The starting design was a 65-residue helical minibinder, modelled against the sulfurtransferase complex subunit TusD from Alteromonas. It met the target with its third and fourth helices and the loop between them.

Target sequence: MASYSILITSAPSTSDSAYQATEFCRELIQTNHTVDQIFFYQDGVYHANCLMTSPSDERNSYQAWTKLAEDFAVPLIVCATAAIRRGILSKQEAASLDESSYNLKAPFTDTGLGEFFTLLHQSDNLVQF

Starting binder sequence: DIEDIVEAIKFLFESGDEGSFRKAWEILKQVDQDDRFEILQALAEILEDDEDMFATILKLFKSLQ

The two are predicted to dock like this:
């Protein structure tokens, strides 16, 4: 039994990272391992954009993440600074910028990069997608 | 003082040359293990806008495990 931090830095539009990472996390949980965090940084923050849709709709990266969190309550944590830079705003961040629209919603939360390293210090393993 | 060490390493990382990175590594190796992670966490918060520096901070974190 081991614990894992998962780091997502690749965008959903340029890789299969959502499918690879969610399947990896399901396998870990089904084999009695734990996932301490799934942290989205750099271009990975685009995974949290609730407005992203798939033209084909057979596979939707956003839905893959929300399904994982619904099934297993795994923390989906977005770096706030990286997200804001890329136009991914929580309700709180949008309000602080006098914006009425936001696109970062539950089950995703946002925090600082320091929290990533705090949780990583508590994890046995790090896997990056 | 941890805060002073954080500022010194931040300055060395901003220089960007191999000698500065080696010096930052030597400073971190002389610090107690728990303080090392606190220093790296603080660096991550200070430098989170500098996405190019993230790979260096992560490599240091993994090397000090």

The binder's Phe37, Ala44, Phe54, Ile57, Leu58 and Phe61 covered a largely nonpolar target surface that included Leu113, Phe117, His121 and Leu126. Nearby, the binder's acidic Glu48, Asp49 and Glu51 faced the target's Tyr41, Gln42, Thr81, Arg85 and Arg86. All structures and outcomes described here came from computation, and none was measured in an experiment.

## Round 1: p.Phe37Ala

Phe37, in the binder's third helix, rested against target His121. Placed in the running best, at this point the starting design, p.Phe37Ala shifted predicted binding unfavorably. The variant could not be positioned reliably, but a methyl group was probably too small to cover the surface the ring had occupied.

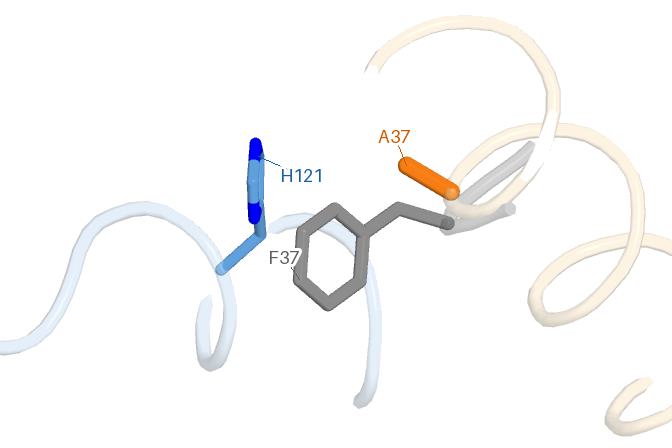
Binder mutation p.Phe37Ala near target His121, overlaid on the earlier design's pose, with the old side chain gray, the new one orange and the target residue blue. Only one of the repeated predictions is pictured each time, with dashes for its possible hydrogen bonds; the description keeps to bonds found in a majority of the models.

## Round 2: p.Ala44Asn

Further along that helix, Ala44 touched target Leu113 and Phe117. With p.Ala44Asn, the binder was predicted to underperform the running best. No trustworthy arrangement of the complex emerged. A larger, polar amide may have fitted poorly between these hydrophobic side chains.

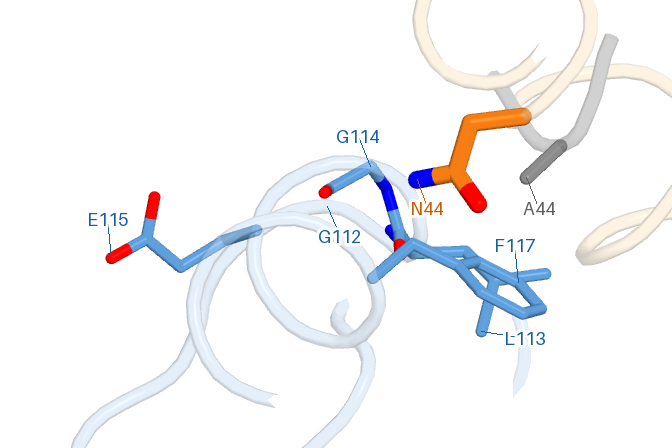
Binder mutation p.Ala44Asn, overlaid on the earlier pose, with target Leu113, Gly114 and Phe117.

## Round 3: p.Glu48Pro

Binder Glu48 lay against target Thr81 and Leu113, hydrogen bonding to the former and to the backbone of the latter, while its own backbone bonded to target Tyr41. Per the model, binding after p.Glu48Pro moved downward relative to the running best. The new placement was uncertain. Proline lacks both the carboxylate and a backbone NH, so it could have removed bonds and distorted the end of the third helix.

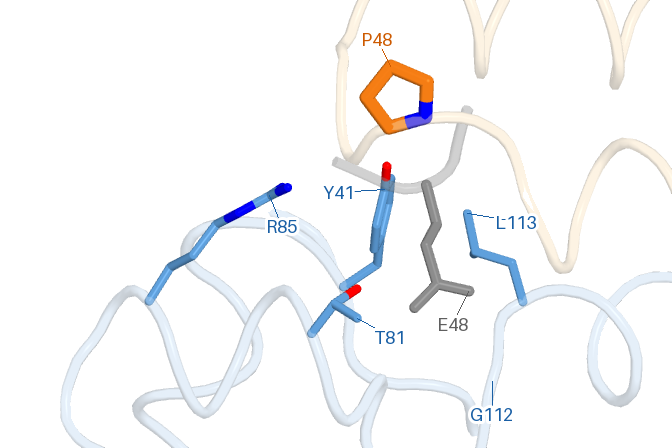
Binder mutation p.Glu48Pro among target Tyr41, Thr81 and Leu113.

## Round 4: p.Glu51Asp

Glu51, in the binder's fourth helix, formed salt bridges with target Arg85 and Arg86. It also touched target Tyr41 and Gln42, bonding to the latter through its own backbone. The p.Glu51Asp variant was predicted to bind worse, and its contacts could not be read with confidence. Aspartate keeps the charge but is one methylene shorter, which suggested that reach mattered.

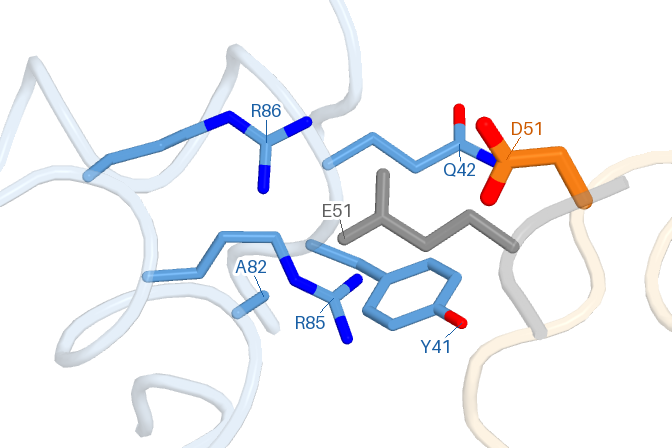
Binder mutation p.Glu51Asp with target Gln42, Arg85 and Arg86.

## Round 5: p.Gln41Val

Gln41, in the binder's third helix, sat over target Gly114 and hydrogen bonded to target Thr118. The computed outcome of p.Gln41Val was a large stabilization of the complex, and the variant became the running best.

Val41 kept the Gly114 contact without the hydrogen bond, and binder Phe37 now reached target Thr118. Glycine allows a close approach, so a compact, nonpolar valine may have fitted well there while leaving room for the neighboring ring. The lost bond was perhaps worth little, as often happens when water can replace it.

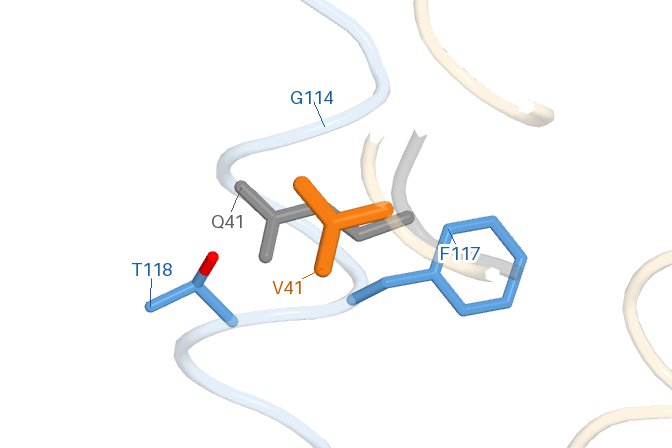
Binder mutation p.Gln41Val beside target Gly114, Phe117 and Thr118.

## Round 6: p.Phe37Glu

With Val41 carried forward, binder Phe37 lay across target Phe117, Thr118 and His121. Introducing p.Phe37Glu into the running best caused a strongly unfavorable shift in predicted binding. Glu37 touched only His121. A flexible, charged side chain was probably a poor substitute for a broad aromatic face.

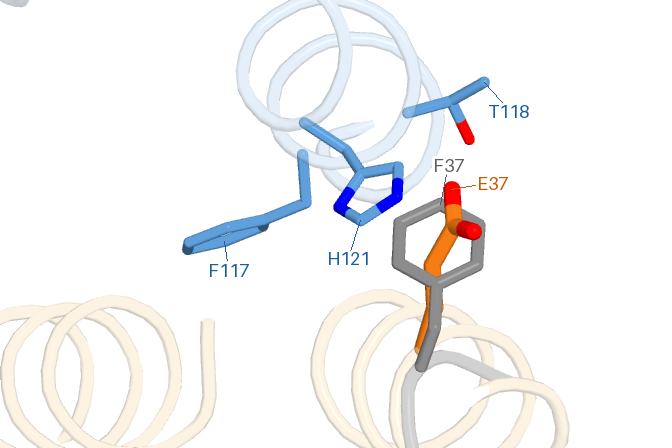
Binder mutation p.Phe37Glu with target Phe117, Thr118 and His121.

## Round 7: p.Glu48Leu

Binder Glu48 still touched target Thr81 and Leu113, with hydrogen bonds to target Tyr41 and the Leu113 backbone. When p.Glu48Leu was assessed, the binder fell far short of the running best in the prediction. It settled into no dependable position. Leucine suits a helix, so the likelier problem was that its side chain could not accept a hydrogen bond.

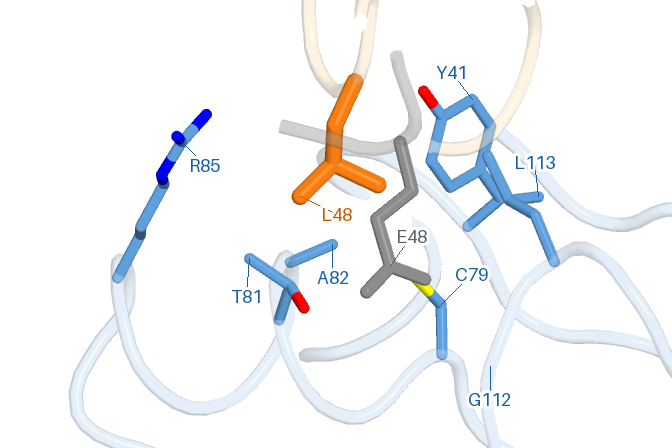
Binder mutation p.Glu48Leu near target Tyr41, Cys79, Thr81 and Leu113.

## Round 8: p.Glu51Gln

The mutation p.Glu51Gln neutralized the binder side chain that paired with target Arg85 and Arg86. Modelled binding moved sharply downward from the running best. Gln51 touched only target Gln42, and binder Asp49 lost its backbone hydrogen bond to target Arg85. Since glutamine has nearly the shape of glutamate, this result and the earlier aspartate together implied a need for both charge and length.

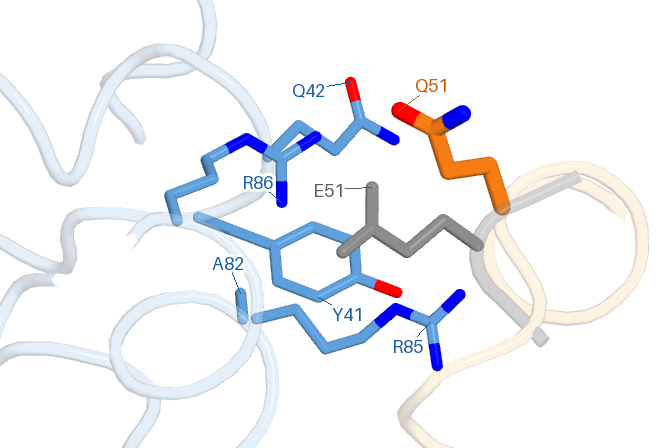
Binder mutation p.Glu51Gln with target Gln42, Arg85 and Arg86.

## Round 9: p.Glu51Leu

Besides forming salt bridges, binder Glu51 leaned on target Tyr41, Gln42 and Arg85. For the p.Glu51Leu variant, the interface was predicted to bind far worse. Its geometry remained unresolved, though a hydrocarbon side chain presumably offered the arginines no substitute for a carboxylate.

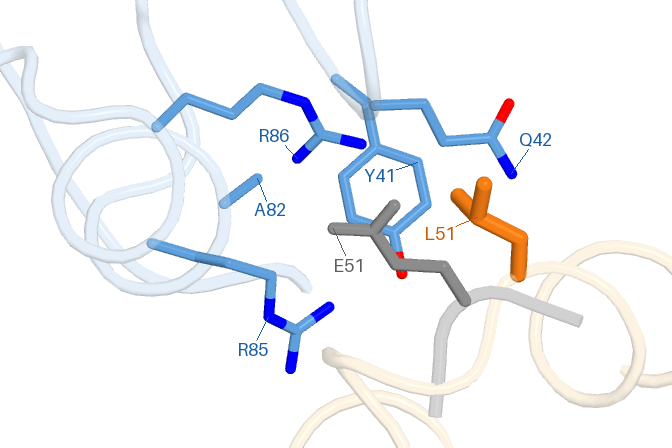
Binder mutation p.Glu51Leu, overlaid on the earlier pose, with target Tyr41, Gln42, Arg85 and Arg86.

## Round 10: p.Glu48Tyr

The mutation p.Glu48Tyr put an aromatic ring where the binder's glutamate had met target Tyr41, Thr81 and Leu113. The predicted outcome was a greatly destabilized complex, with no convincing placement of the binder. Tyrosine can hydrogen bond, but its rigid bulk may have kept the hydroxyl from standing in for the carboxylate.

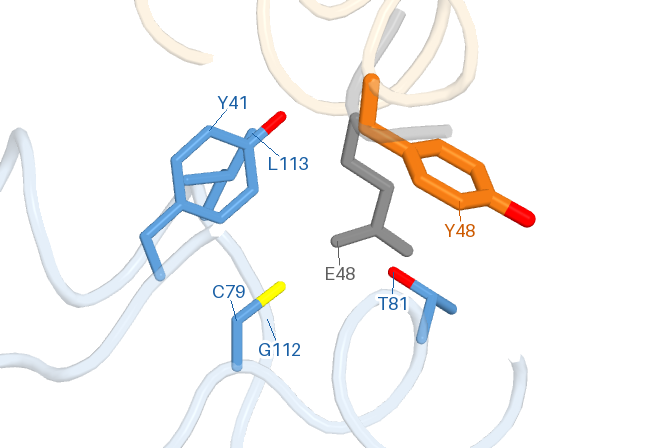
Binder mutation p.Glu48Tyr beside target Tyr41, Thr81 and Leu113.

## Round 11: p.Glu51Phe

Binder Glu51, lying between target Tyr41, Gln42 and the arginine pair, was next changed to phenylalanine. In the running best, p.Glu51Phe shifted computed binding very unfavorably. The ring still touched Tyr41 and Gln42, and binder Leu58 gained contact with target Phe117, but the salt bridges and the bond to Gln42 were gone. Packing apparently could not make up for them.

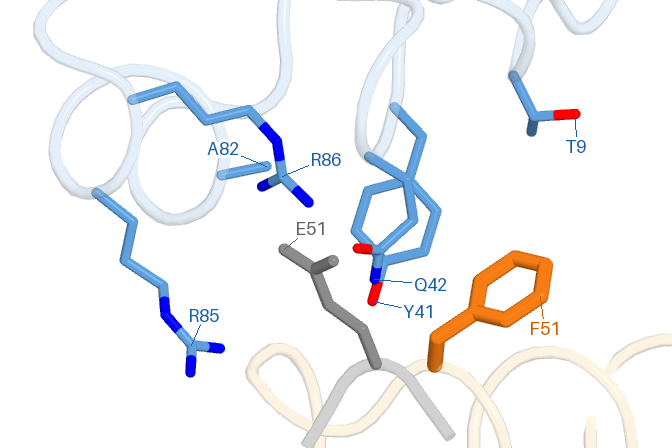
Binder mutation p.Glu51Phe among target Tyr41, Gln42, Arg85 and Arg86.

## Round 12: p.Phe54Tyr

Phe54, in the binder's fourth helix, nestled among target Leu7, Tyr41, Leu113, Phe116 and Phe117. The binder carrying p.Phe54Tyr was predicted to underperform the running best.

Tyr54 kept Leu7 and Tyr41 and hydrogen bonded to target Gln128, but lost Leu113, Phe116 and Phe117, although binder Leu58 picked up the last of these. Satisfying the hydroxyl may have drawn the ring out of its hydrophobic seat.

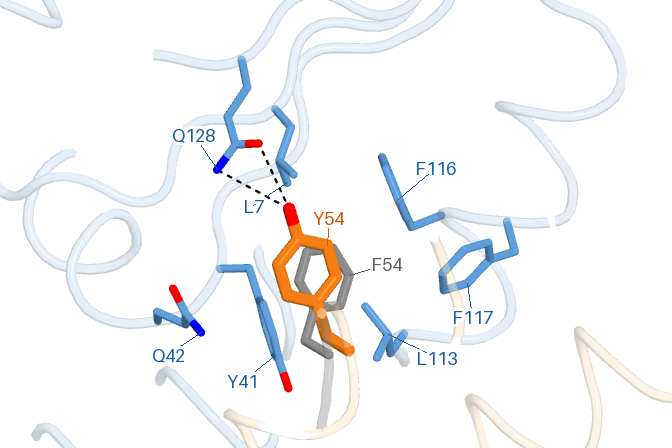
Binder mutation p.Phe54Tyr with target Leu7, Tyr41, Leu113, Phe116, Phe117 and Gln128.

## Round 13: p.Glu45Asp

Glu45, in the binder's third helix, rested on target Gly114. Per the model, binding after p.Glu45Asp moved upward, and Asp45 joined Val41 in the running best.

Asp45 hydrogen bonded to the backbone of target Leu113 and Gly114. Binder Leu40 also gained contact with target Phe117, and binder Asp49 with target Thr81. Leu113 and Gly114 begin a target helix, where backbone NH groups lack their usual partners, and the shorter side chain probably held its carboxylate at a good distance to cap them.

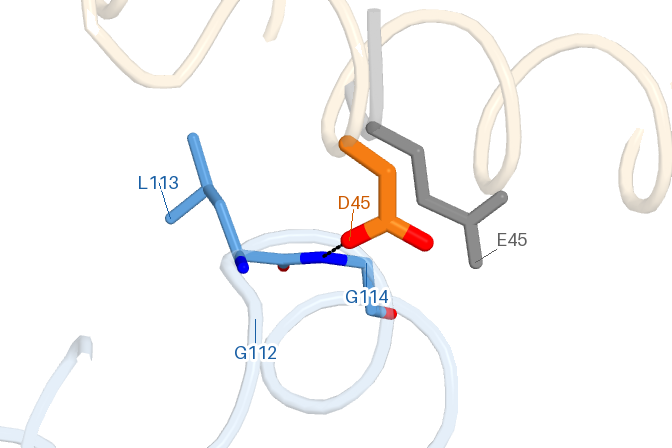
Binder mutation p.Glu45Asp beside target Gly112, Leu113 and Gly114.

## Round 14: p.Asp45Val

The binder's new Asp45, bonded to the backbone of target Leu113 and Gly114, was replaced in turn. The p.Asp45Val variant was predicted to bind worse than the running best.

Val45 only grazed Gly114. Binder Leu40 and Asp49 lost their recent contacts and binder Ala44 left target Leu113, while binder Glu48 and Leu58 reached target Gly112 and Phe117, respectively. The result fitted the capping interpretation, since valine's side chain cannot hydrogen bond.

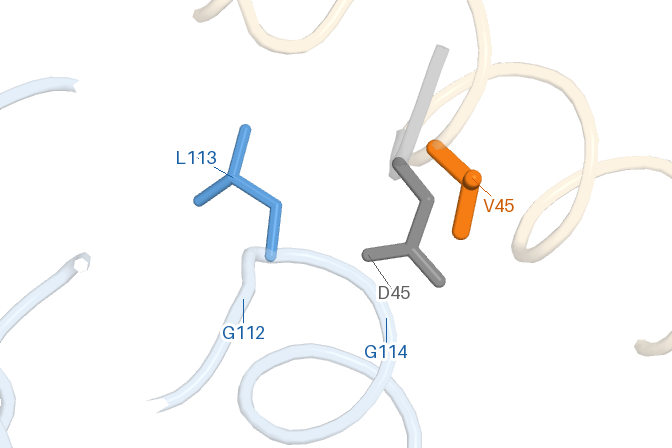
Binder mutation p.Asp45Val with target Gly112, Leu113 and Gly114.

## Round 15: p.Leu58Phe

Leu58, in the binder's fourth helix, touched target Leu126. In the model, p.Leu58Phe stabilized the complex, and it was carried forward with Val41 and Asp45. Phe58 spanned both Leu126 and target Phe117, so the larger ring likely buried more of this nonpolar surface.

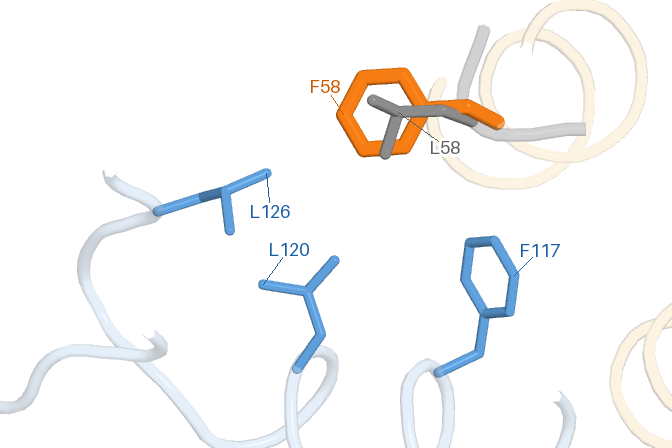
Binder mutation p.Leu58Phe near target Phe117, Leu120 and Leu126.

## Round 16: p.Phe61Arg

One helical turn further on, binder Phe61 covered target Phe117, Leu120 and His121. Placing p.Phe61Arg in the running best shifted predicted binding heavily for the worse.

Arg61 touched only target Leu126. Binder Asp34 gained a bond to target His121, and binder Phe37 traded target Thr118 for Leu120. Binder Val41 left target Gly114, and binder Asp45 lost its bond to target Leu113. Putting a charge on the hydrophobic patch seemed to have displaced the binder as a whole.

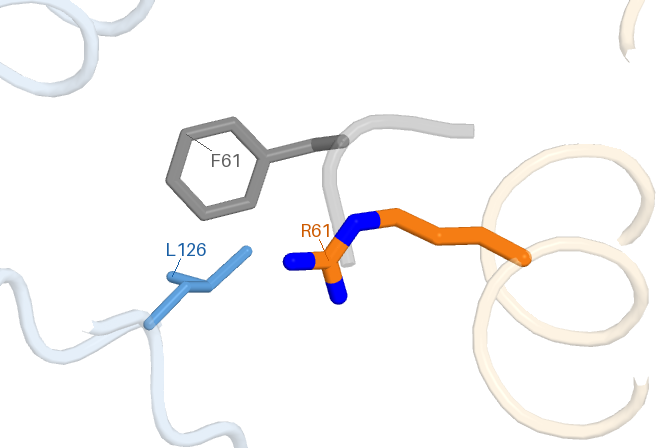
Binder mutation p.Phe61Arg with target Leu126, the old binder overlaid on the new pose.

## Round 17: p.Ala44Gly

The mutation p.Ala44Gly removed the binder methyl group that met target Leu113 and Phe117. This binder was predicted to underperform the running best by a wide margin.

Gly44 scarcely reached target Leu113 and Gly114. Binder Phe37 exchanged target Phe117 and Thr118 for Leu120, binder Asp45 lost its bond to Leu113, and binder Asp34 bonded to target His121. Glycine may have left a gap and loosened the helix. Taken with the asparagine result, this pointed to a site suited to a small nonpolar side chain.

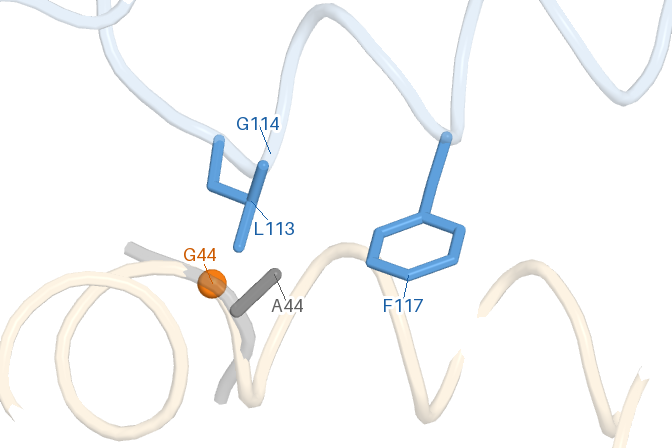
Binder mutation p.Ala44Gly beside target Leu113, Gly114 and Phe117.

## Round 18: p.Phe37Glu

Binder Phe37 still lay on target Phe117, Thr118 and His121 when p.Phe37Glu recurred, now alongside Asp45 and Phe58. Modelled binding again moved far below the running best.

Glu37 touched only His121, this time with a hydrogen bond. Binder Phe58 gained target Leu7 and Phe116, but binder Asp45, Asp49 and Ile57 lost their respective links to target Leu113, Thr81 and Phe117. The new contacts apparently did not compensate for the missing ring.

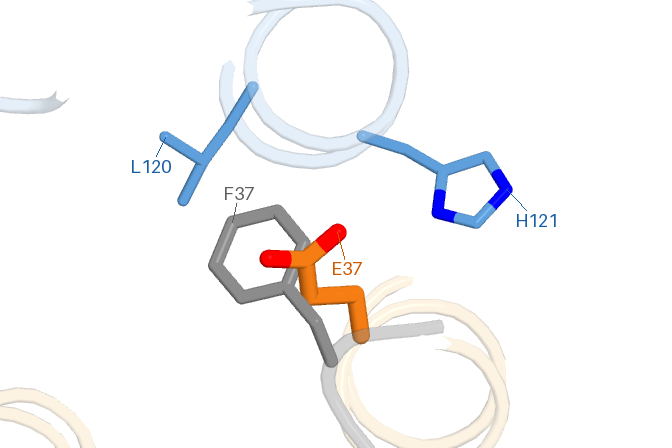
Binder mutation p.Phe37Glu with target Leu120 and His121, the old binder overlaid on the new pose.

## The overall best and what the predictions favored

The best design carried p.Gln41Val, p.Glu45Asp and p.Leu58Phe. Its interface was modelled with confidence, and it was predicted to bind far better than the starting design.

Final binder sequence: DIEDIVEAIKFLFESGDEGSFRKAWEILKQVDQDDRFEILVALADILEDDEDMFATIFKLFKSLQ

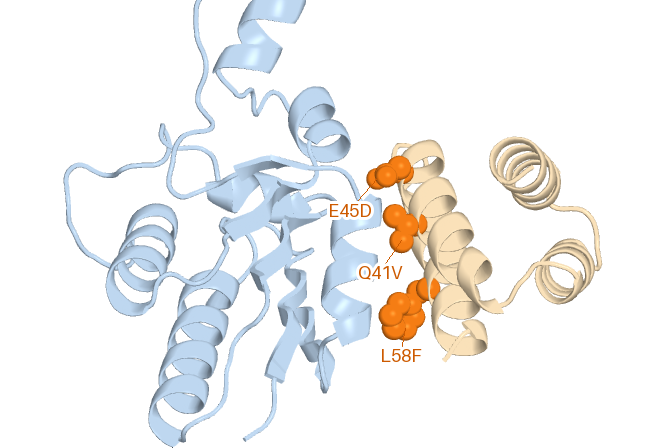
The whole final complex, with the target pale blue, the binder pale orange, and the changed binder side chains Val41, Asp45 and Phe58 as orange spheres.

The predictions favored broad hydrophobic coverage around target Phe117, supplied by phenylalanines at binder positions 37, 54, 58 and 61. Binder Leu40 and Ile57 shared this surface but were never varied. Where the third helix passed target Leu113 and Gly114, compact nonpolar residues were preferred: valine at binder position 41 and alanine at 44.

They also favored acidic side chains of particular lengths. Aspartate at binder position 45 and glutamate at 48 engaged the backbone at the start of the target helix, while glutamate at 51 reached target Arg85 and Arg86. Binder Asp49 also paired with Arg85, though its importance went untested.

The changes to avoid, by these predictions, were alanine or glutamate at binder position 37, asparagine or glycine at 44, valine at 45, tyrosine at 54, arginine at 61, and every replacement tried at 48 and 51. A new hydrogen bond was favored when it came with added packing, and disfavored when it cost an aromatic ring its hydrophobic contacts.